Shaping a minibinder for the YafQ toxin

A site that mixes an exposed strand edge, hydrophobic side chains and charged groups poses a chemical problem: a binder must cover the nonpolar surface while compensating any polar group it separates from water. Here such a site lay on a type II toxin-antitoxin system YafQ family toxin from Gammaproteobacteria.

The target sequence was: MRTIERSSAFKKDWKRVLANPRHKQIESQLVPVLERLVQDLHLEDSLRDHGLVGNWNGYRECHIKPDLLLIYSVQIDGVLRLARIGSHSELF

The starting 67-residue minibinder was: QKFDSYGEFRINGKVQIIIAIRDGKYFQKYPESTKYYEMSREDFEDFLRAFLRNPGADLIFRKEEEQ

Predicted complex (target, then binder):
Amino acid sequence: MRTIERSSAFKKDWKRVLANPRHKQIESQLVPVLERLVQDLHLEDSLRDHGLVGNWNGYRECHIKPDLLLIYSVQIDGVLRLARIGSHSELF
Amino acid sequence: QKFDSYGEFRINGKVQIIIAIRDGKYFQKYPESTKYYEMSREDFEDFLRAFLRNPGADLIFRKEEEQ
């Protein structure tokens, strides 16, 4: 069983992204990525999905847009956790 | 019928629709029904949009496991 969880930080990030006119189409860009993640399917190479290290050990990031990152993890209990979404400068 | 995975879309803990996936095709049924109906990929994506728009929405998936 796999639950999609949203962190408190993700919920705040999401509101910020939705309010940004530069990201008007963000739902249509994020939804296909979530569609694949919930099915444990491989993400397209263009998303440059990769593992993170250091403080983000165990998390992955992919590029919804060139400078709009999704940080997520698939936890041992099967939870898909959406940790953060935003530009590189907003998240790091 | 055998599916690759099953999903539940819930609002405030209450199951609204059951989703099933097989070979890249999407199916739905009401919790009280016994029959699945095929839906489009766009219909499935609408559940994902509803999840993103509603903090009270939950999406729970389970892959069919071999044991």

All structures and binding effects described here were computed, not measured. Each candidate carried one or more edits to the running best binder, initially the starting design.

The first candidate, Leu48→Asp/Phe61→Ile, was predicted to be severely damaging. Binder Leu48 had rested against target Val31 and Glu35, while binder Phe61 had paired its backbone with target Arg2 and touched Val38. The candidate could not be placed reliably, so its contacts were unknown. A carboxylate beside target Glu35 was a plausible liability, but the two edits could not be separated.

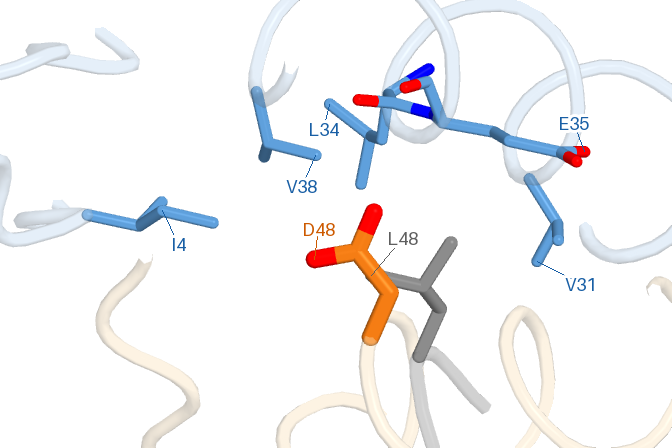
Leu48→Asp is laid onto the earlier pose near target Val31 and Glu35, with the old side chain gray, the new one orange and target residues blue. Only one of the repeated predictions is pictured each time, with dashes for its possible hydrogen bonds; the text counts only contacts that most of the models share.

Arg53→Lys/Leu59→Phe/Phe61→Leu was predicted to be neutral and was not kept. Binder Lys53 still touched target Glu27 but lacked the arginine's salt bridge. Both strand positions retained their backbone pairing, with Phe59 also reaching target Val38 and Leu61 reaching target Gln39. Gains and losses may have cancelled.

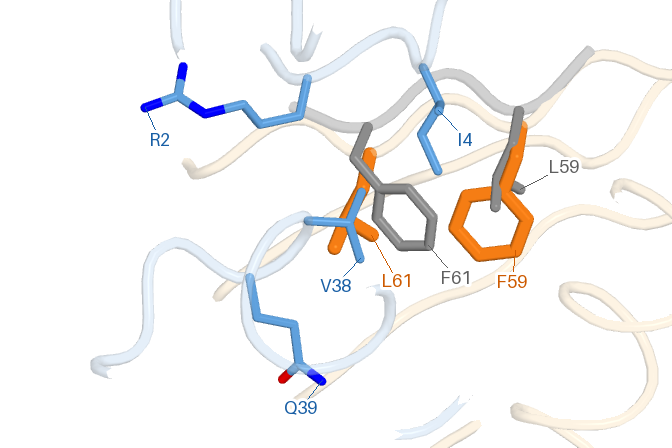
Leu59→Phe/Phe61→Leu is shown with target Arg2, Ile4, Val38 and Gln39.

Tyr26→Asn came out behind in the prediction. The tyrosine had hydrogen-bonded to target Glu35 and Gln39, whereas asparagine made no lasting contact, probably because it was too short. Binder Ile21 also lost touch with target Gln39.

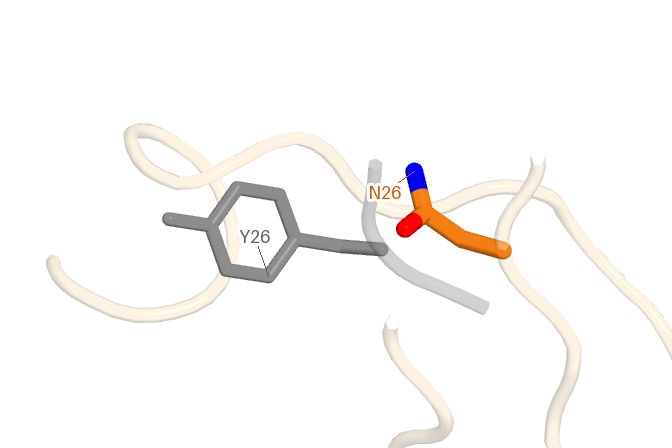
Tyr26→Asn is shown with the old binder laid onto the new pose and no target residue near enough to draw.

Phe51→Val/Asn54→Gln was predicted to be highly deleterious. Both original residues had made backbone hydrogen bonds to target Arg6, and the phenylalanine had also lain against target Ile4 and Arg6. No dependable model of the new complex emerged. Valine is smaller and less suited to a helix, which may have mattered, although the glutamine could also have contributed.

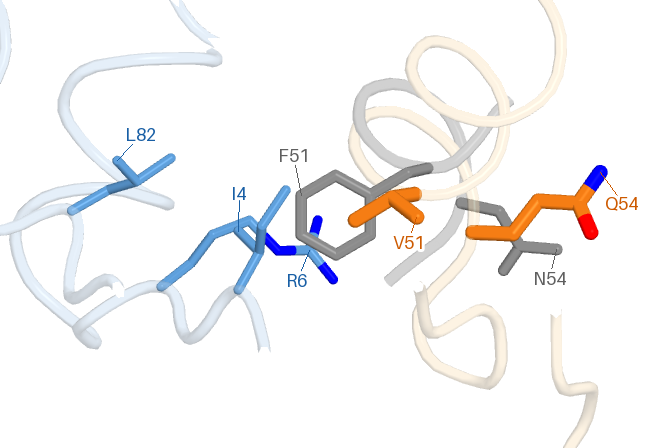
Phe51→Val/Asn54→Gln appears beside target Ile4, Arg6 and Leu82.

Leu48→Phe/Asp58→Gln was predicted to be strongly beneficial and became the running best. Where leucine had touched only target Val31 and Glu35, the ring also reached Ile4, Leu34 and Val38, spanning the target's strand and helix. Binder Ile60 gained contact with target Thr3, though binder Tyr26 lost its hydrogen bonds and Ile21 left target Gln39. Position 58 had no stable partner before or after, so fuller hydrophobic packing at 48 was the likelier, though unproven, explanation.

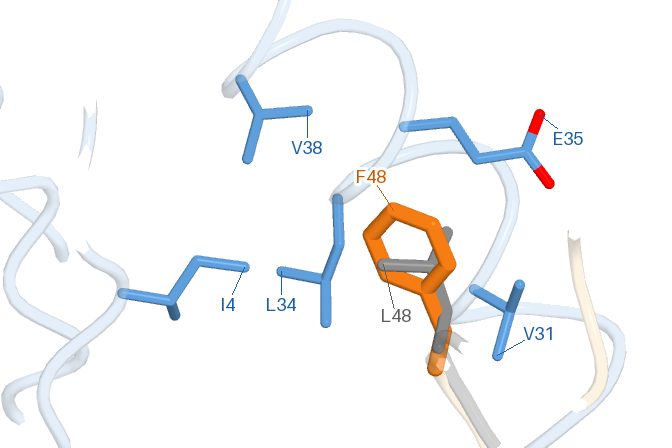
Leu48→Phe is shown among target Ile4, Val31, Leu34, Glu35 and Val38.

On this new background, Glu45→Asp/Phe51→Leu/Asn54→Asp was predicted to be harmful. Binder Asp45 stopped packing against target Glu35 but kept a negative charge near it. Positions 51 and 54 retained their partners, and binder Leu52 gained target Phe10. These modest shifts did not identify a cause.

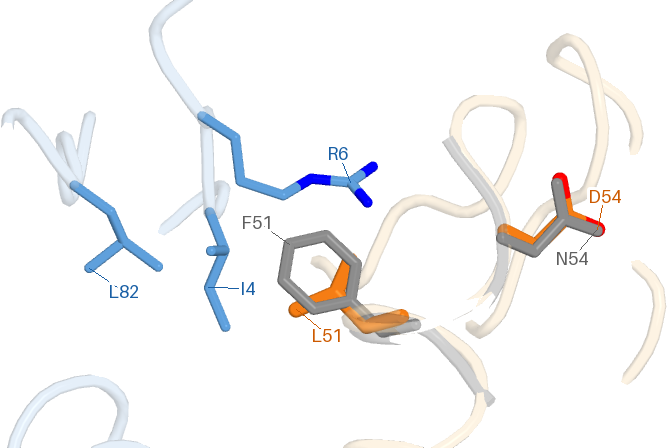
Phe51→Leu/Asn54→Asp is drawn with target Ile4, Arg6 and Leu82.

Arg41→Glu/Phe44→Met came out far behind in the prediction. Binder Arg41 had formed a salt bridge with target Glu35, whereas Glu41 found no steady partner. Methionine touched target Glu35 as phenylalanine had. Binder Glu45 lost its contacts, while binder Ile21 and Tyr26 regained some. Reversing a charge near an acidic target residue was a likely cost, though it was not tested alone.

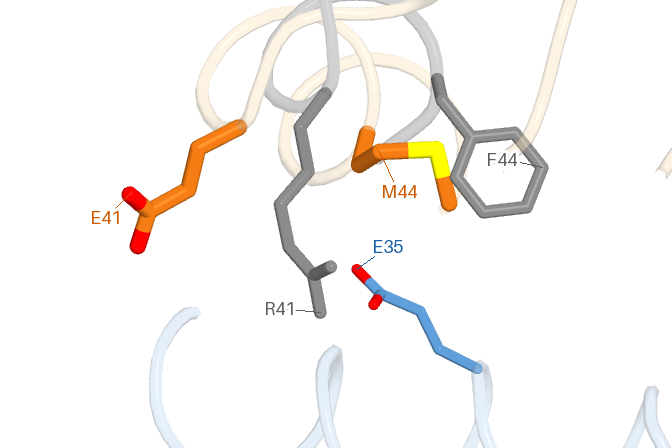
Arg41→Glu/Phe44→Met is shown with target Glu35.

The candidate Asn54→Tyr/Gln58→Leu was predicted to be damaging. Binder Tyr54 preserved the backbone hydrogen bond to target Arg6, and Leu58 added contact with target Thr3, so the contacts did not explain the decline. Asparagine readily adopts unusual turn geometries and may have suited the binder's loop better.

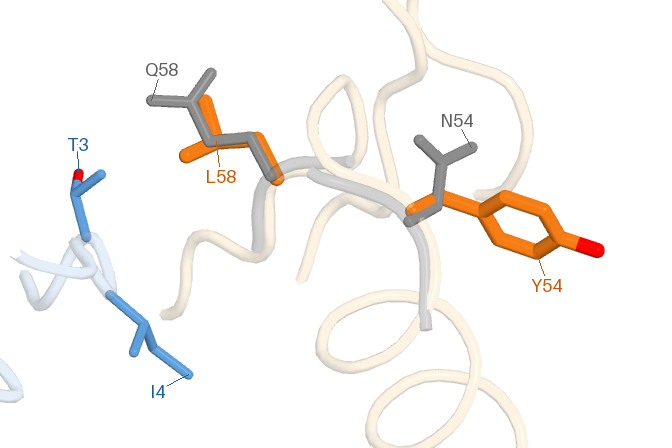
Asn54→Tyr/Gln58→Leu appears with target Thr3 and Ile4.

Phe44→Tyr/Arg49→Ile was predicted to be harmless but was not carried forward. Either ring at binder position 44 lay against target Glu35, and either residue at 49 only grazed target Glu27 and Val31, consistent with little change.

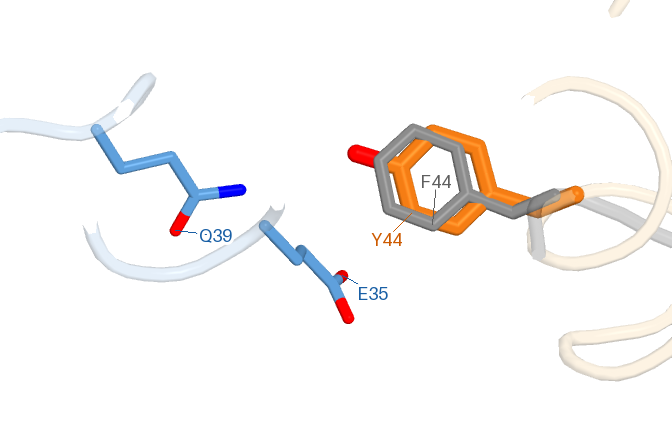
Phe44→Tyr is drawn beside target Glu35 and Gln39.

Met39→Ile/Glu45→Arg/Ile60→Thr was predicted to be advantageous, and all three edits entered the running best. Binder Glu45 had held a like charge near target Glu35. Arginine formed a salt bridge there instead, kept contact with target Val31 and reached Pro32. Binder Thr60 exchanged packing for a hydrogen bond to target Thr3, while position 39 stayed out of steady contact. Turning repulsion into attraction probably helped, but its share was not isolated.

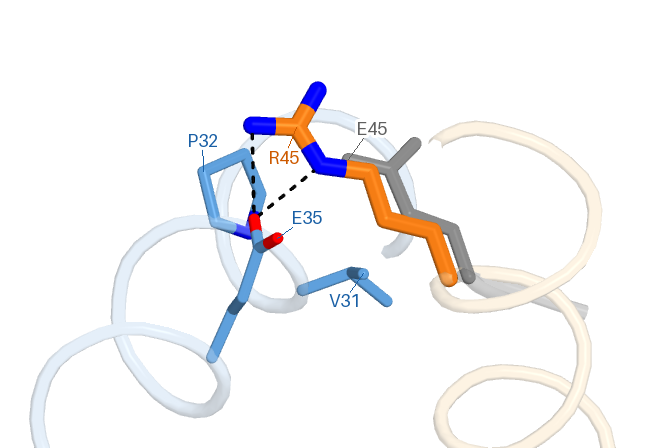
Glu45→Arg is shown with target Val31, Pro32 and Glu35.

Tyr6→Val was predicted to be neutral and was left behind. Neither side chain engaged the target consistently, and renewed contact between binder Ile21 and target Gln39 brought no evident advantage.

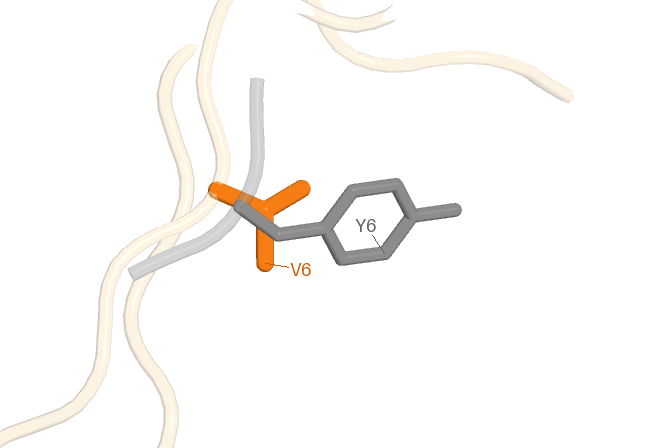
Tyr6→Val is shown with no target residue close enough to draw.

Phe61→Arg came out ahead in the prediction and became the running best. The position gave up backbone pairing with target Arg2 and contact with Val38, instead lying against target Met1 and making a backbone hydrogen bond to Thr3. Binder Ser5 gained a hydrogen bond to the backbone of target Met1, and binder Ile21 reached target Met1 and Gln39, while binder Thr60 and Arg62 lost contacts. The benefit seemed to come from rearrangement around the target's amino terminus, since no new salt bridge appeared.

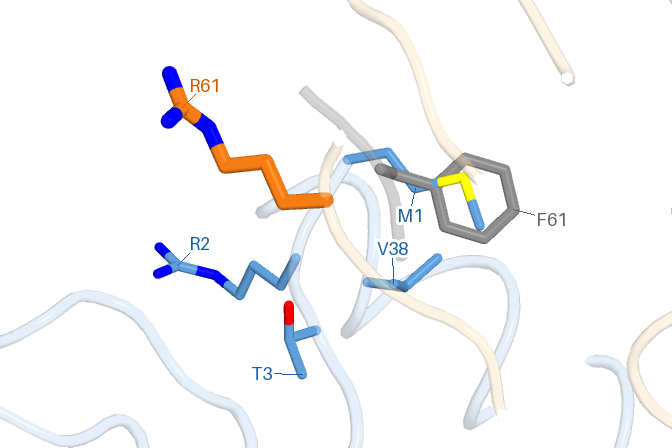
Phe61→Arg appears with target Met1, Arg2, Thr3 and Val38.

Arg41→Leu was predicted to be tolerated, leaving the running best unchanged. Leucine still touched target Glu35, losing the salt bridge but also removing a positive charge near target Arg36. Binder Tyr26 and Arg49 gained packing contacts. With binder Arg45 already paired to target Glu35, a second bridge may have been dispensable.

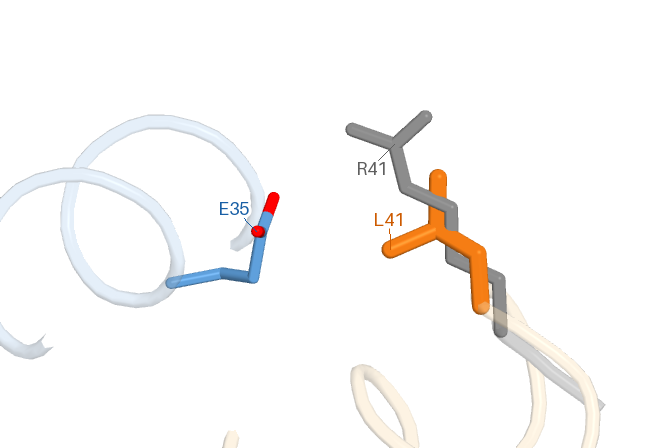
Arg41→Leu is drawn beside target Glu35.

Arg45→Lys/Phe51→Met/Arg61→Phe was predicted to be very harmful. Binder Lys45 lost the salt bridge to target Glu35 and the contact with Pro32, and binder Met51 no longer packed against target Arg6. Phe61 returned to its earlier partners, and binder Ser5 and Ile21 released the target. Each edit removed something, so none could be blamed alone.

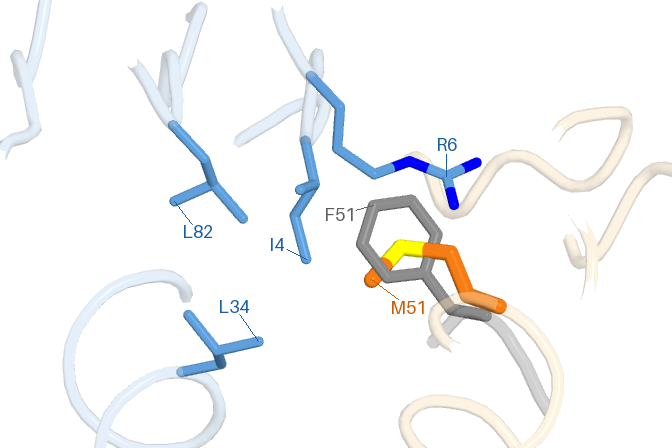
Phe51→Met is shown among target Ile4, Arg6, Leu34 and Leu82.

Phe48→Lys/Arg53→His was predicted to be strongly deleterious. The edits removed the ring spanning the target's strand and helix, along with the arginine paired to target Glu27. The modelled placement was too uncertain to assign new contacts. Burying lysine among hydrophobic groups would probably be costly, but the second edit may have added to the damage.

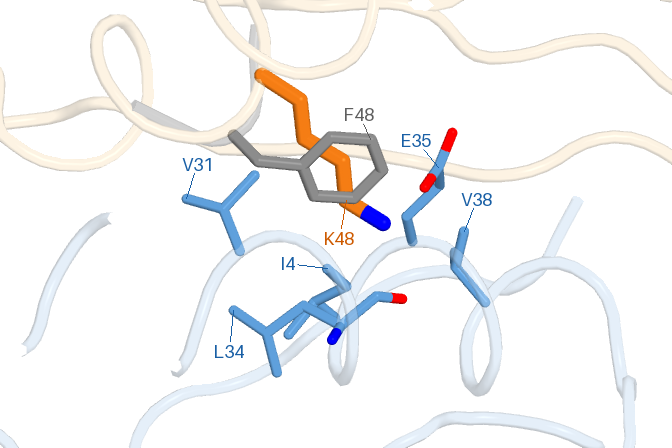
Phe48→Lys is laid onto the earlier pose among target Ile4, Val31, Leu34, Glu35 and Val38.

Arg61→Tyr came out far behind in the prediction. Like phenylalanine, tyrosine paired its backbone with target Arg2 and touched Val38, abandoning target Met1 and Thr3. Binder Ser5 and Ile21 again lost their contacts. This single edit supported the inference that arginine allowed a better arrangement at the target's terminus than these aromatic residues did.

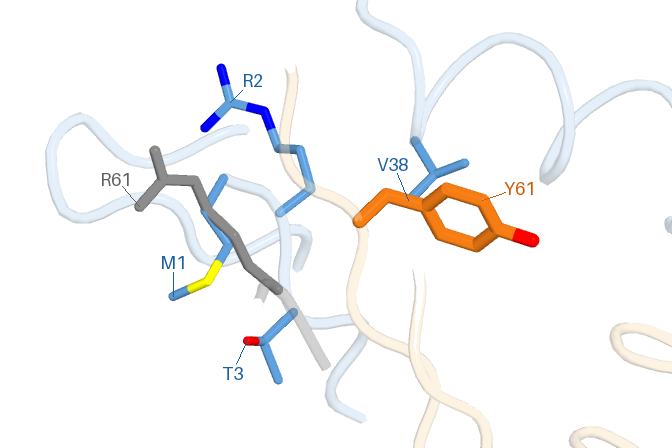
Arg61→Tyr appears with target Met1, Arg2, Thr3 and Val38.

The overall best design carried Met39→Ile/Glu45→Arg/Leu48→Phe/Asp58→Gln/Ile60→Thr/Phe61→Arg. It came out far ahead of the start in the prediction, with a confidently modelled interface.

Its sequence was: QKFDSYGEFRINGKVQIIIAIRDGKYFQKYPESTKYYEISREDFRDFFRAFLRNPGAQLTRRKEEEQ

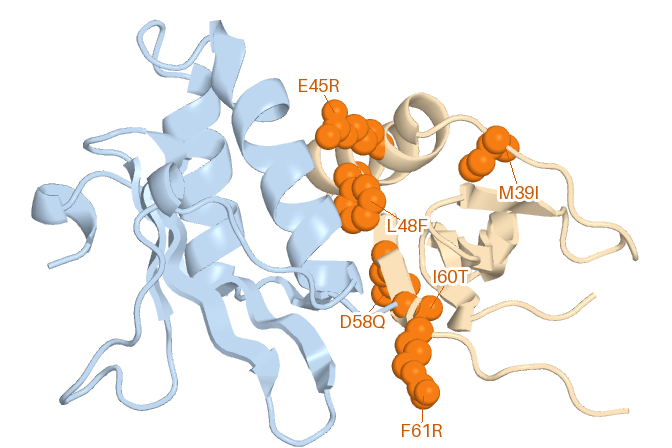
The final complex shows the target in pale blue, the binder in pale orange and side chains that differ from the start as orange spheres.

The predictions favored a hydrophobic centre on the binder's helix, with Phe48 spanning target Ile4, Val31, Leu34 and Val38, Phe51 against target Ile4 and Arg6, and the unedited Leu52 against target Trp14, Leu30 and Leu34. Around it they favored arginines facing acids, notably binder Arg45 at target Glu35, although the bridges from binder positions 41 and 53 appeared expendable. Backbone hydrogen bonds tied the binder's loop around Asn54 to target Arg6 and its Leu59 to target Ile4, while binder Arg61 beside target Met1 was the one gain traced to a single edit. The predictions disfavored phenylalanine or tyrosine at binder position 61 and, in the starting design, asparagine at 26. On the less certain evidence of combined edits, they also argued against charge at 48, acids at 41 or 45, nonaromatic residues at 51 and replacement of Asn54.